Side chain replacements in a minibinder against a polymerase nucleotidyl transferase domain-containing protein

The target was a polymerase nucleotidyl transferase domain-containing protein: MTIMATFVEEREAHREARREKLSIALEEIIELLKGMGALRVVVFGSFVAGRLRRWSDLDILAVMPPSRSGGEWFRLVNDAVDTDVPADILTFTPEELESARERSSFVRHALRTGRVVHG

The starting minibinder was: QLSRAERKEMERRIDEMATQLLNENPARAREVVAELDGKAFRGELDAEGSYYFTFLFMYLREYEAQ

In silico complex, binder last:
């Protein structure tokens, strides 16, 4: 056994533990959003791609009922989330999401590469 | 790796910065959001920058909808 082999095994164990922690946090966030009436939840970024392209460990886009604006939903969700991992959660009404798709390369990419996990 | 408390403090500080920029100079906020959108798309933001972009992006949209 070499020092390199032990180092690789330790790195793999840390990566697996991190992914499990992220998955637990993701499940908690999905349930919170569903309880608030989320119409659709999309996870994107490094969690889906397996690469760290963003600093947030979880990147989530939620489509919310138009009873509140996306900005109002953003404040409510951000205040309510209490997980062990960083999460970047964007909230849109359906109309706001369509406008954002036309105006934001970031949003278009998130929707193109993201995974629908609710709705 | 930031603790939960450290993350919340960072988020609060970023919220204040984004809100202040939007209130004081919305034209500049638009320019900043456009620049950060490109960087976010390319994966060039660190954690603090990503939160700042997200808060500005969401708040600017709400501000402009009024």
């Amino acid at each position: 056994m070499t020092i390199m082999a032990t180092f690789v095994e330790e790195r793999e164990a840390h990566r697996e533990a991190r992914r499990e922690k992220l998955s637990i946090a993701l499940e908690e966030i999905i349930e919170l959003l569903k309880g608030m009436g989320a119409l659709r939840v999309v996870v994107f970024g490094s969690f889906v791609a397996g690469r760290l392209r963003r600093w947030s460990d979880l990147d989530i886009l939620a489509v919310m009922p138009p009873s509140r604006s996306g900005g109002e939903w953003f404040r409510l969700v951000n205040d309510a989330v209490d997980t062990d991992v960083p999460a970047d959660i964007l909230t849109f009404t359906p109309e706001e999401l369509e406008s954002a798709r036309e105006r934001s390369s970031f949003v278009r990419h998130a929707l193109r590469t993201g995974r629908v996990v609710h709705g | 790796q930031l603790s939960r408390a450290e993350r919340k403090e960072m988020e609060r500080r970023i919220d204040e910065m984004a809100t202040q920029l939007l209130n004081e100079n919305p034209a500049r906020a638009r320019e900043v959001v456009a620049e950060l959108d490109g960087k976010a798309f390319r994966g060039e933001l660190d954690a603090e920058g990503s939160y700042y972009f997200t808060f500005l992006f969401m708040y600017l949209r709400e501000y402009e909808a009024q």

Every structure here was predicted, and every binding outcome was inferred from those models without any measurement.

Candidate 1. R61Q, in the binder's third helix, was predicted to improve binding greatly. The arginine had rested against target F92 and E96 and formed a salt bridge with E96. Glutamine kept both neighbours and hydrogen bonded to E96 instead, while binder T54 gained contact with target L90. A shorter polar side chain may have let the helix settle better. This became the running best.

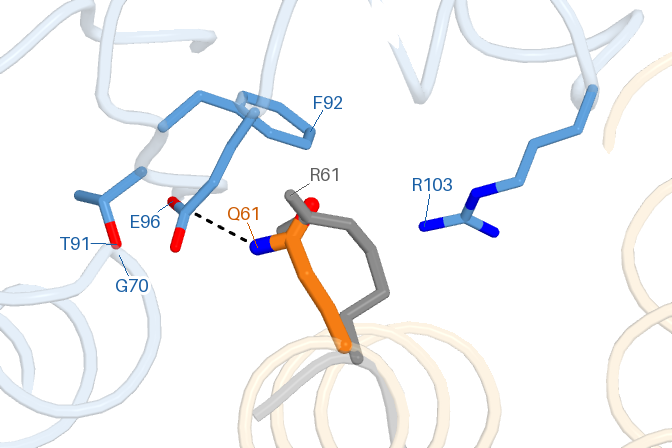
R61Q near target F92, E96 and R103, with the old side chain gray, the new one orange and target residues blue. Dashes in these pictures mark polar contacts in a single prediction; only those that persist from model to model count as bonds in the text.

Candidate 2. With R4H, in the first helix, predicted binding was essentially unchanged. Histidine gave up the salt bridges to target D82 and D84, but hydrogen bonded to D82 and kept the bond to the T83 backbone. Hydrogen bonding apparently sufficed at this acidic loop. The running best kept R4.

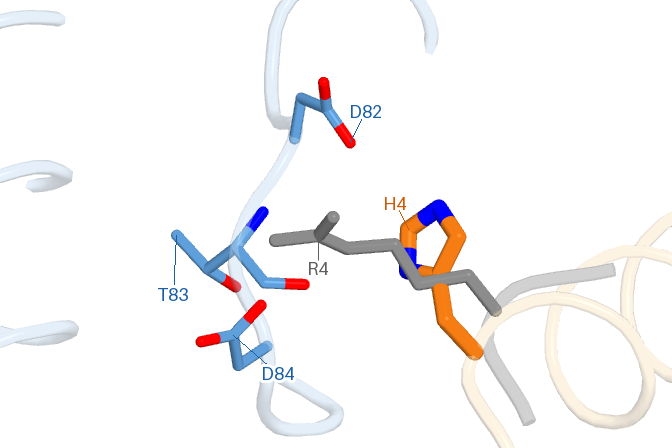
R4H beside target D82, T83 and D84.

Candidate 3. D37Y, in the second helix, underperformed the running best in silico and was dropped. Aspartate had hydrogen bonded to target S104 and the backbone of S105 and F106, at the start of a helix, where a carboxylate is a natural partner. Tyrosine merely leaned on F106, and binder A40 and F41 lost their contacts with that helix, perhaps pushed away by the ring.

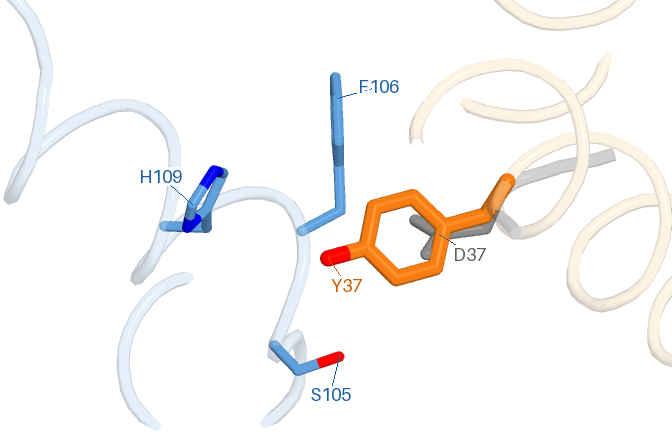
D37Y with target S105, F106 and H109, the old binder overlaid on the new pose.

Candidate 4. E62Y, in the third helix, made predicted affinity fall sharply. Glutamate had touched target G71 and paired with R75, although it lay close to the like charge of E72. Tyrosine lay against S69 and E72 instead, and binder Q61 lost its hydrogen bond to target E96. The salt bridge was probably worth more than any relief from repulsion, and E62 stayed.

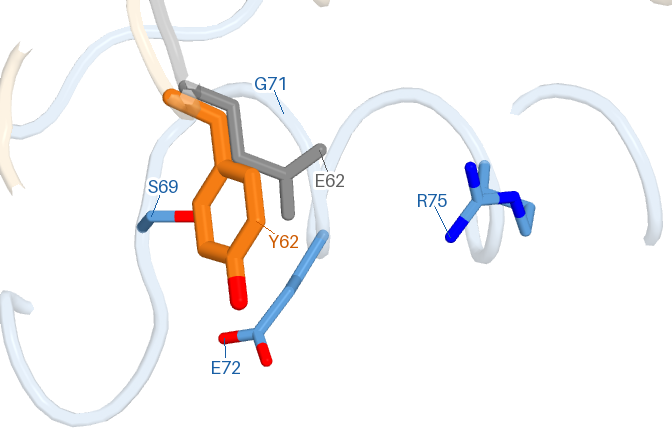
E62Y among target S69, G71, E72 and R75.

Candidate 5. The second-helix replacement A40L was predicted to be very harmful and was discarded. Both alanine and leucine touched target F106, and no contact was lost elsewhere, so the contacts did not explain the result. There may simply have been too little room for leucine.

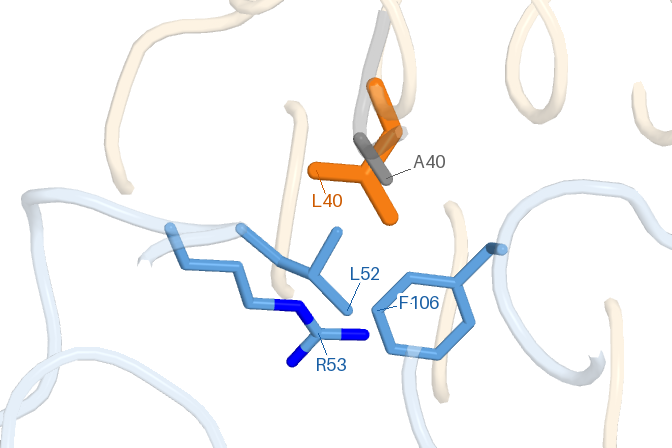
A40L with target L52, R53 and F106.

Candidate 6. Y59D, in the third helix, reduced predicted binding. Tyrosine had lain against target F74 and R75. Aspartate traded that packing for a salt bridge with R75, and binder T54 lost its hold on target D88. The charge pair seemed a poor substitute for a ring covering hydrophobic surface, and Y59 was retained.

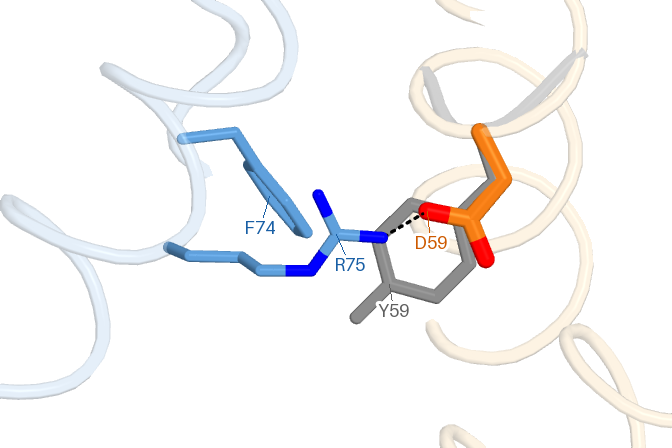
Y59D next to target F74 and R75.

Candidate 7. F55P, in the middle of the third helix, was predicted to impair binding and was not kept. Phenylalanine had sat against target F74, which proline only grazed. Lost packing was a likely cause, possibly compounded by proline's inability to donate a helical backbone hydrogen bond.

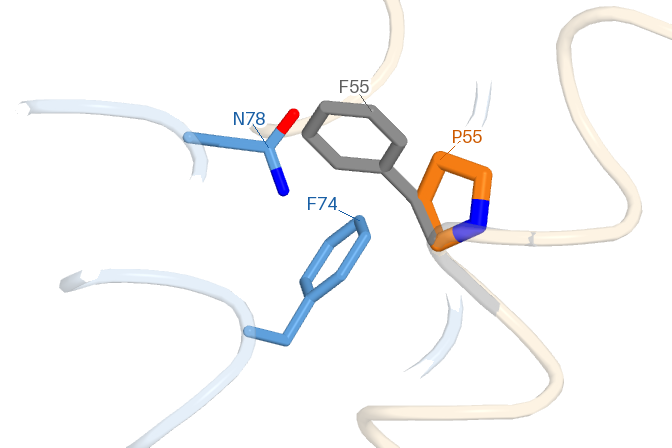
F55P beside target F74 and N78.

Candidate 8. At the same position, F55M underperformed in silico, leaving the running best as it was. Methionine still reached target F74, but binder T54 lost its hydrogen bond and packing with target D88. A flexible hydrophobic chain apparently could not stand in for a flat aromatic ring here.

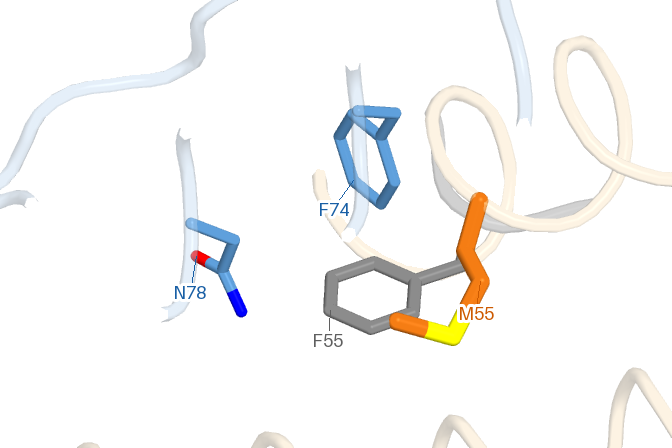
F55M beside target F74 and N78.

Candidate 9. T54V, in the third helix, was predicted to be harmless but offered no gain, so T54 stayed. Valine has nearly the shape of threonine and kept the contacts with target F74, D88 and L90, losing only the hydrogen bond to D88. This suggested that fit mattered more than the hydroxyl, and that losing this bond was unlikely to explain candidates 6 and 8 by itself.

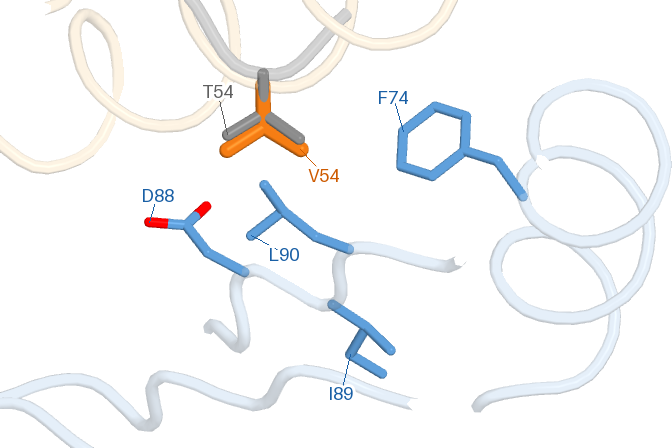
T54V with target F74, D88 and L90.

Candidate 10. With Q61F, predicted affinity fell, and glutamine was retained. The ring kept target F92 and E96 as neighbours and extended to S99, A100 and R103, but could not hydrogen bond to E96. Binder D37 and F41 also lost contacts around target S104 and S105. As with arginine, a larger side chain here may have compromised the overall fit.

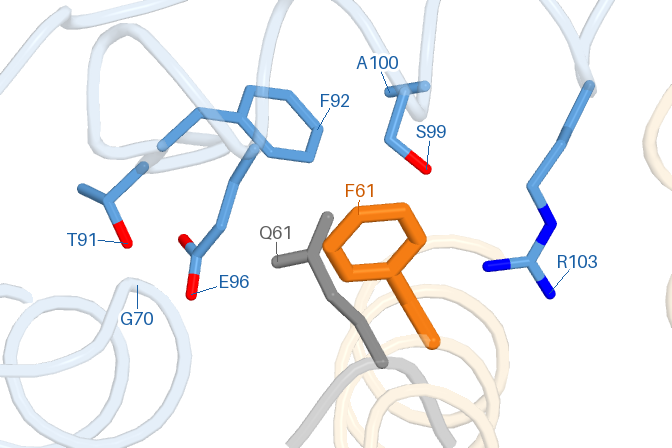
Q61F among target F92, E96, S99, A100 and R103.

Candidate 11. M58F, in the third helix, was predicted to impair binding severely and was dropped. Methionine had nestled among target G70, F74, L90 and T91. Phenylalanine added G71 and F92, but binder T54, Y59 and Q61 lost packing against target D88, F74 and F92, respectively. The rigid ring probably propped its neighbours away from the surface.

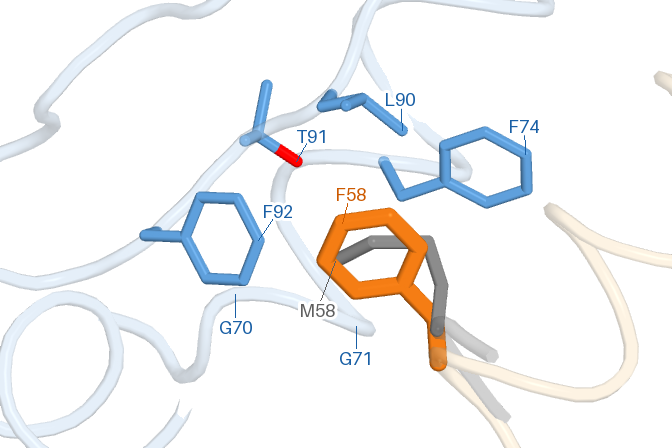
M58F among target G70, G71, F74, L90, T91 and F92.

Candidate 12. F41R, in the second helix, outperformed the running best in silico. Arginine kept the phenylalanine's contacts with target S105 and H109 and added F106, without forming a salt bridge. Nearby, binder D37 gained a hydrogen bond to target S105 and contact with F106, so the flexible chain may have allowed a closer fit along this target helix. F41R was carried forward with R61Q.

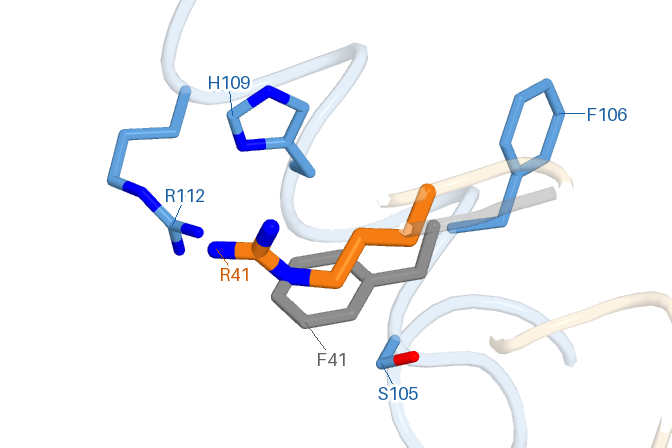
F41R with target S105, F106, H109 and R112.

Candidate 13. F55Y left predicted binding about level with the new running best and was not adopted. Tyrosine met target F74 as phenylalanine had, with minor contact changes elsewhere. Set beside proline and methionine, this pointed to the aromatic ring as the useful feature.

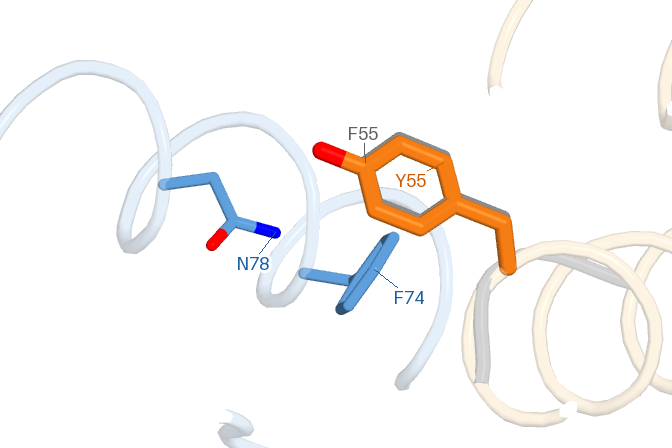
F55Y beside target F74 and N78.

Candidate 14. M58H was predicted to be harmful, and methionine stayed. Histidine still touched target F74 and L90 and hydrogen bonded to the T91 backbone, but no longer packed against G70 or T91. Since both rings tried here fared worse, the site seemed to prefer a pliable nonpolar chain.

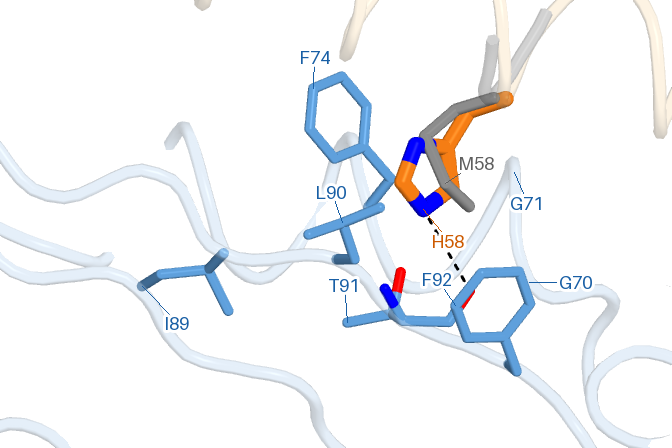
M58H among target G70, F74, L90 and T91.

Candidate 15. D37F greatly reduced predicted binding and was discarded. Phenylalanine touched target S105 and F106 but made none of the aspartate's hydrogen bonds, and binder A40 and R41 lost contact with target F106 and S105, respectively. As with tyrosine, aromatic bulk apparently could not replace the polar network.

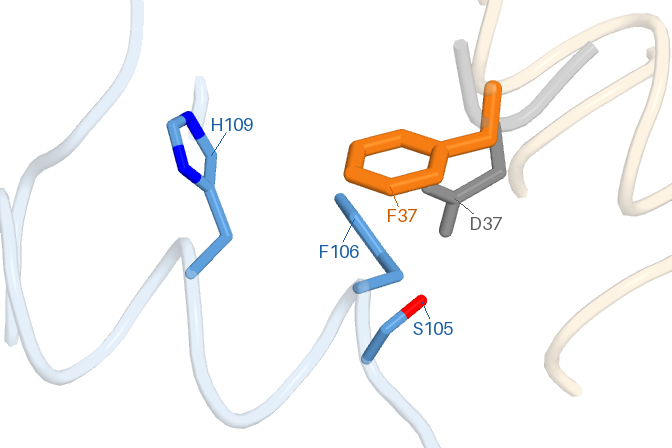
D37F with target S105, F106 and H109, the old binder overlaid on the new pose.

Candidate 16. R7L, in the first helix, caused a large fall in predicted affinity and was not kept. Arginine had hydrogen bonded to the backbone of target T83 and rested on P86. Leucine found no consistent contact, and the binder shifted on the target. The long polar side chain probably helped anchor the binder to this loop.

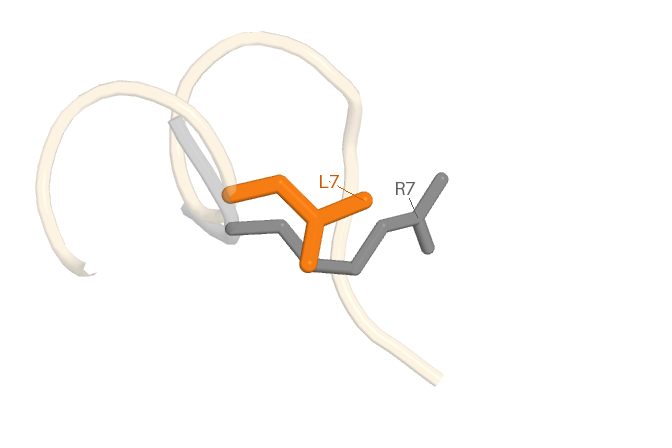
R7L, with the old binder overlaid on the new pose.

The best design overall was candidate 12, which carried R61Q and F41R and was predicted to bind far better than the start, with a confidently modelled interface: QLSRAERKEMERRIDEMATQLLNENPARAREVVAELDGKARRGELDAEGSYYFTFLFMYLQEYEAQ

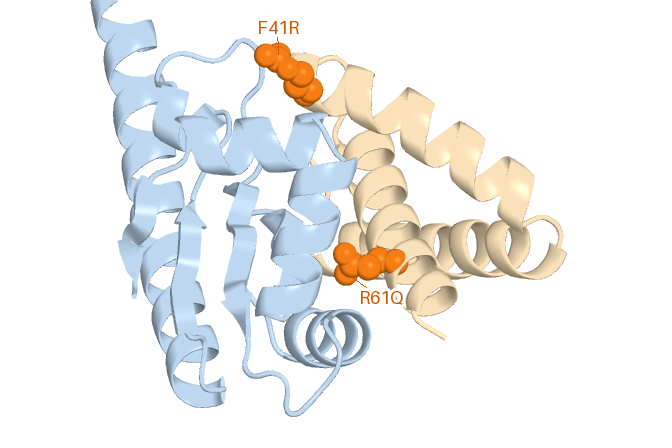
The final complex, with the target pale blue, the binder pale orange and the replaced side chains R41 and Q61 as orange spheres.

The predictions favored a binder whose third helix covered the hydrophobic surface around target F74, L90 and F92. On the binder, that meant a small branched residue at 54, aromatic rings at 55 and 59, methionine at 58, glutamine at 61 and glutamate at 62 to pair with target R75. Binder Y51, F53 and F57 also lined the interface but were never varied. Facing target S104 to H109, the preferred binder residues were aspartate at 37 for hydrogen bonds, a small alanine at 40 and arginine at 41. At the target's acidic loop, binder R7 appeared important, whereas position 4 accepted either arginine or histidine.

The predictions disfavored aromatic replacements at binder positions 37, 58, 61 and 62, leucine at 7 or 40, and removal of the rings at 55 or 59. Larger side chains that touched more of the target, as phenylalanine did at 58 and 61, still lowered predicted affinity when other binder residues lost their contacts.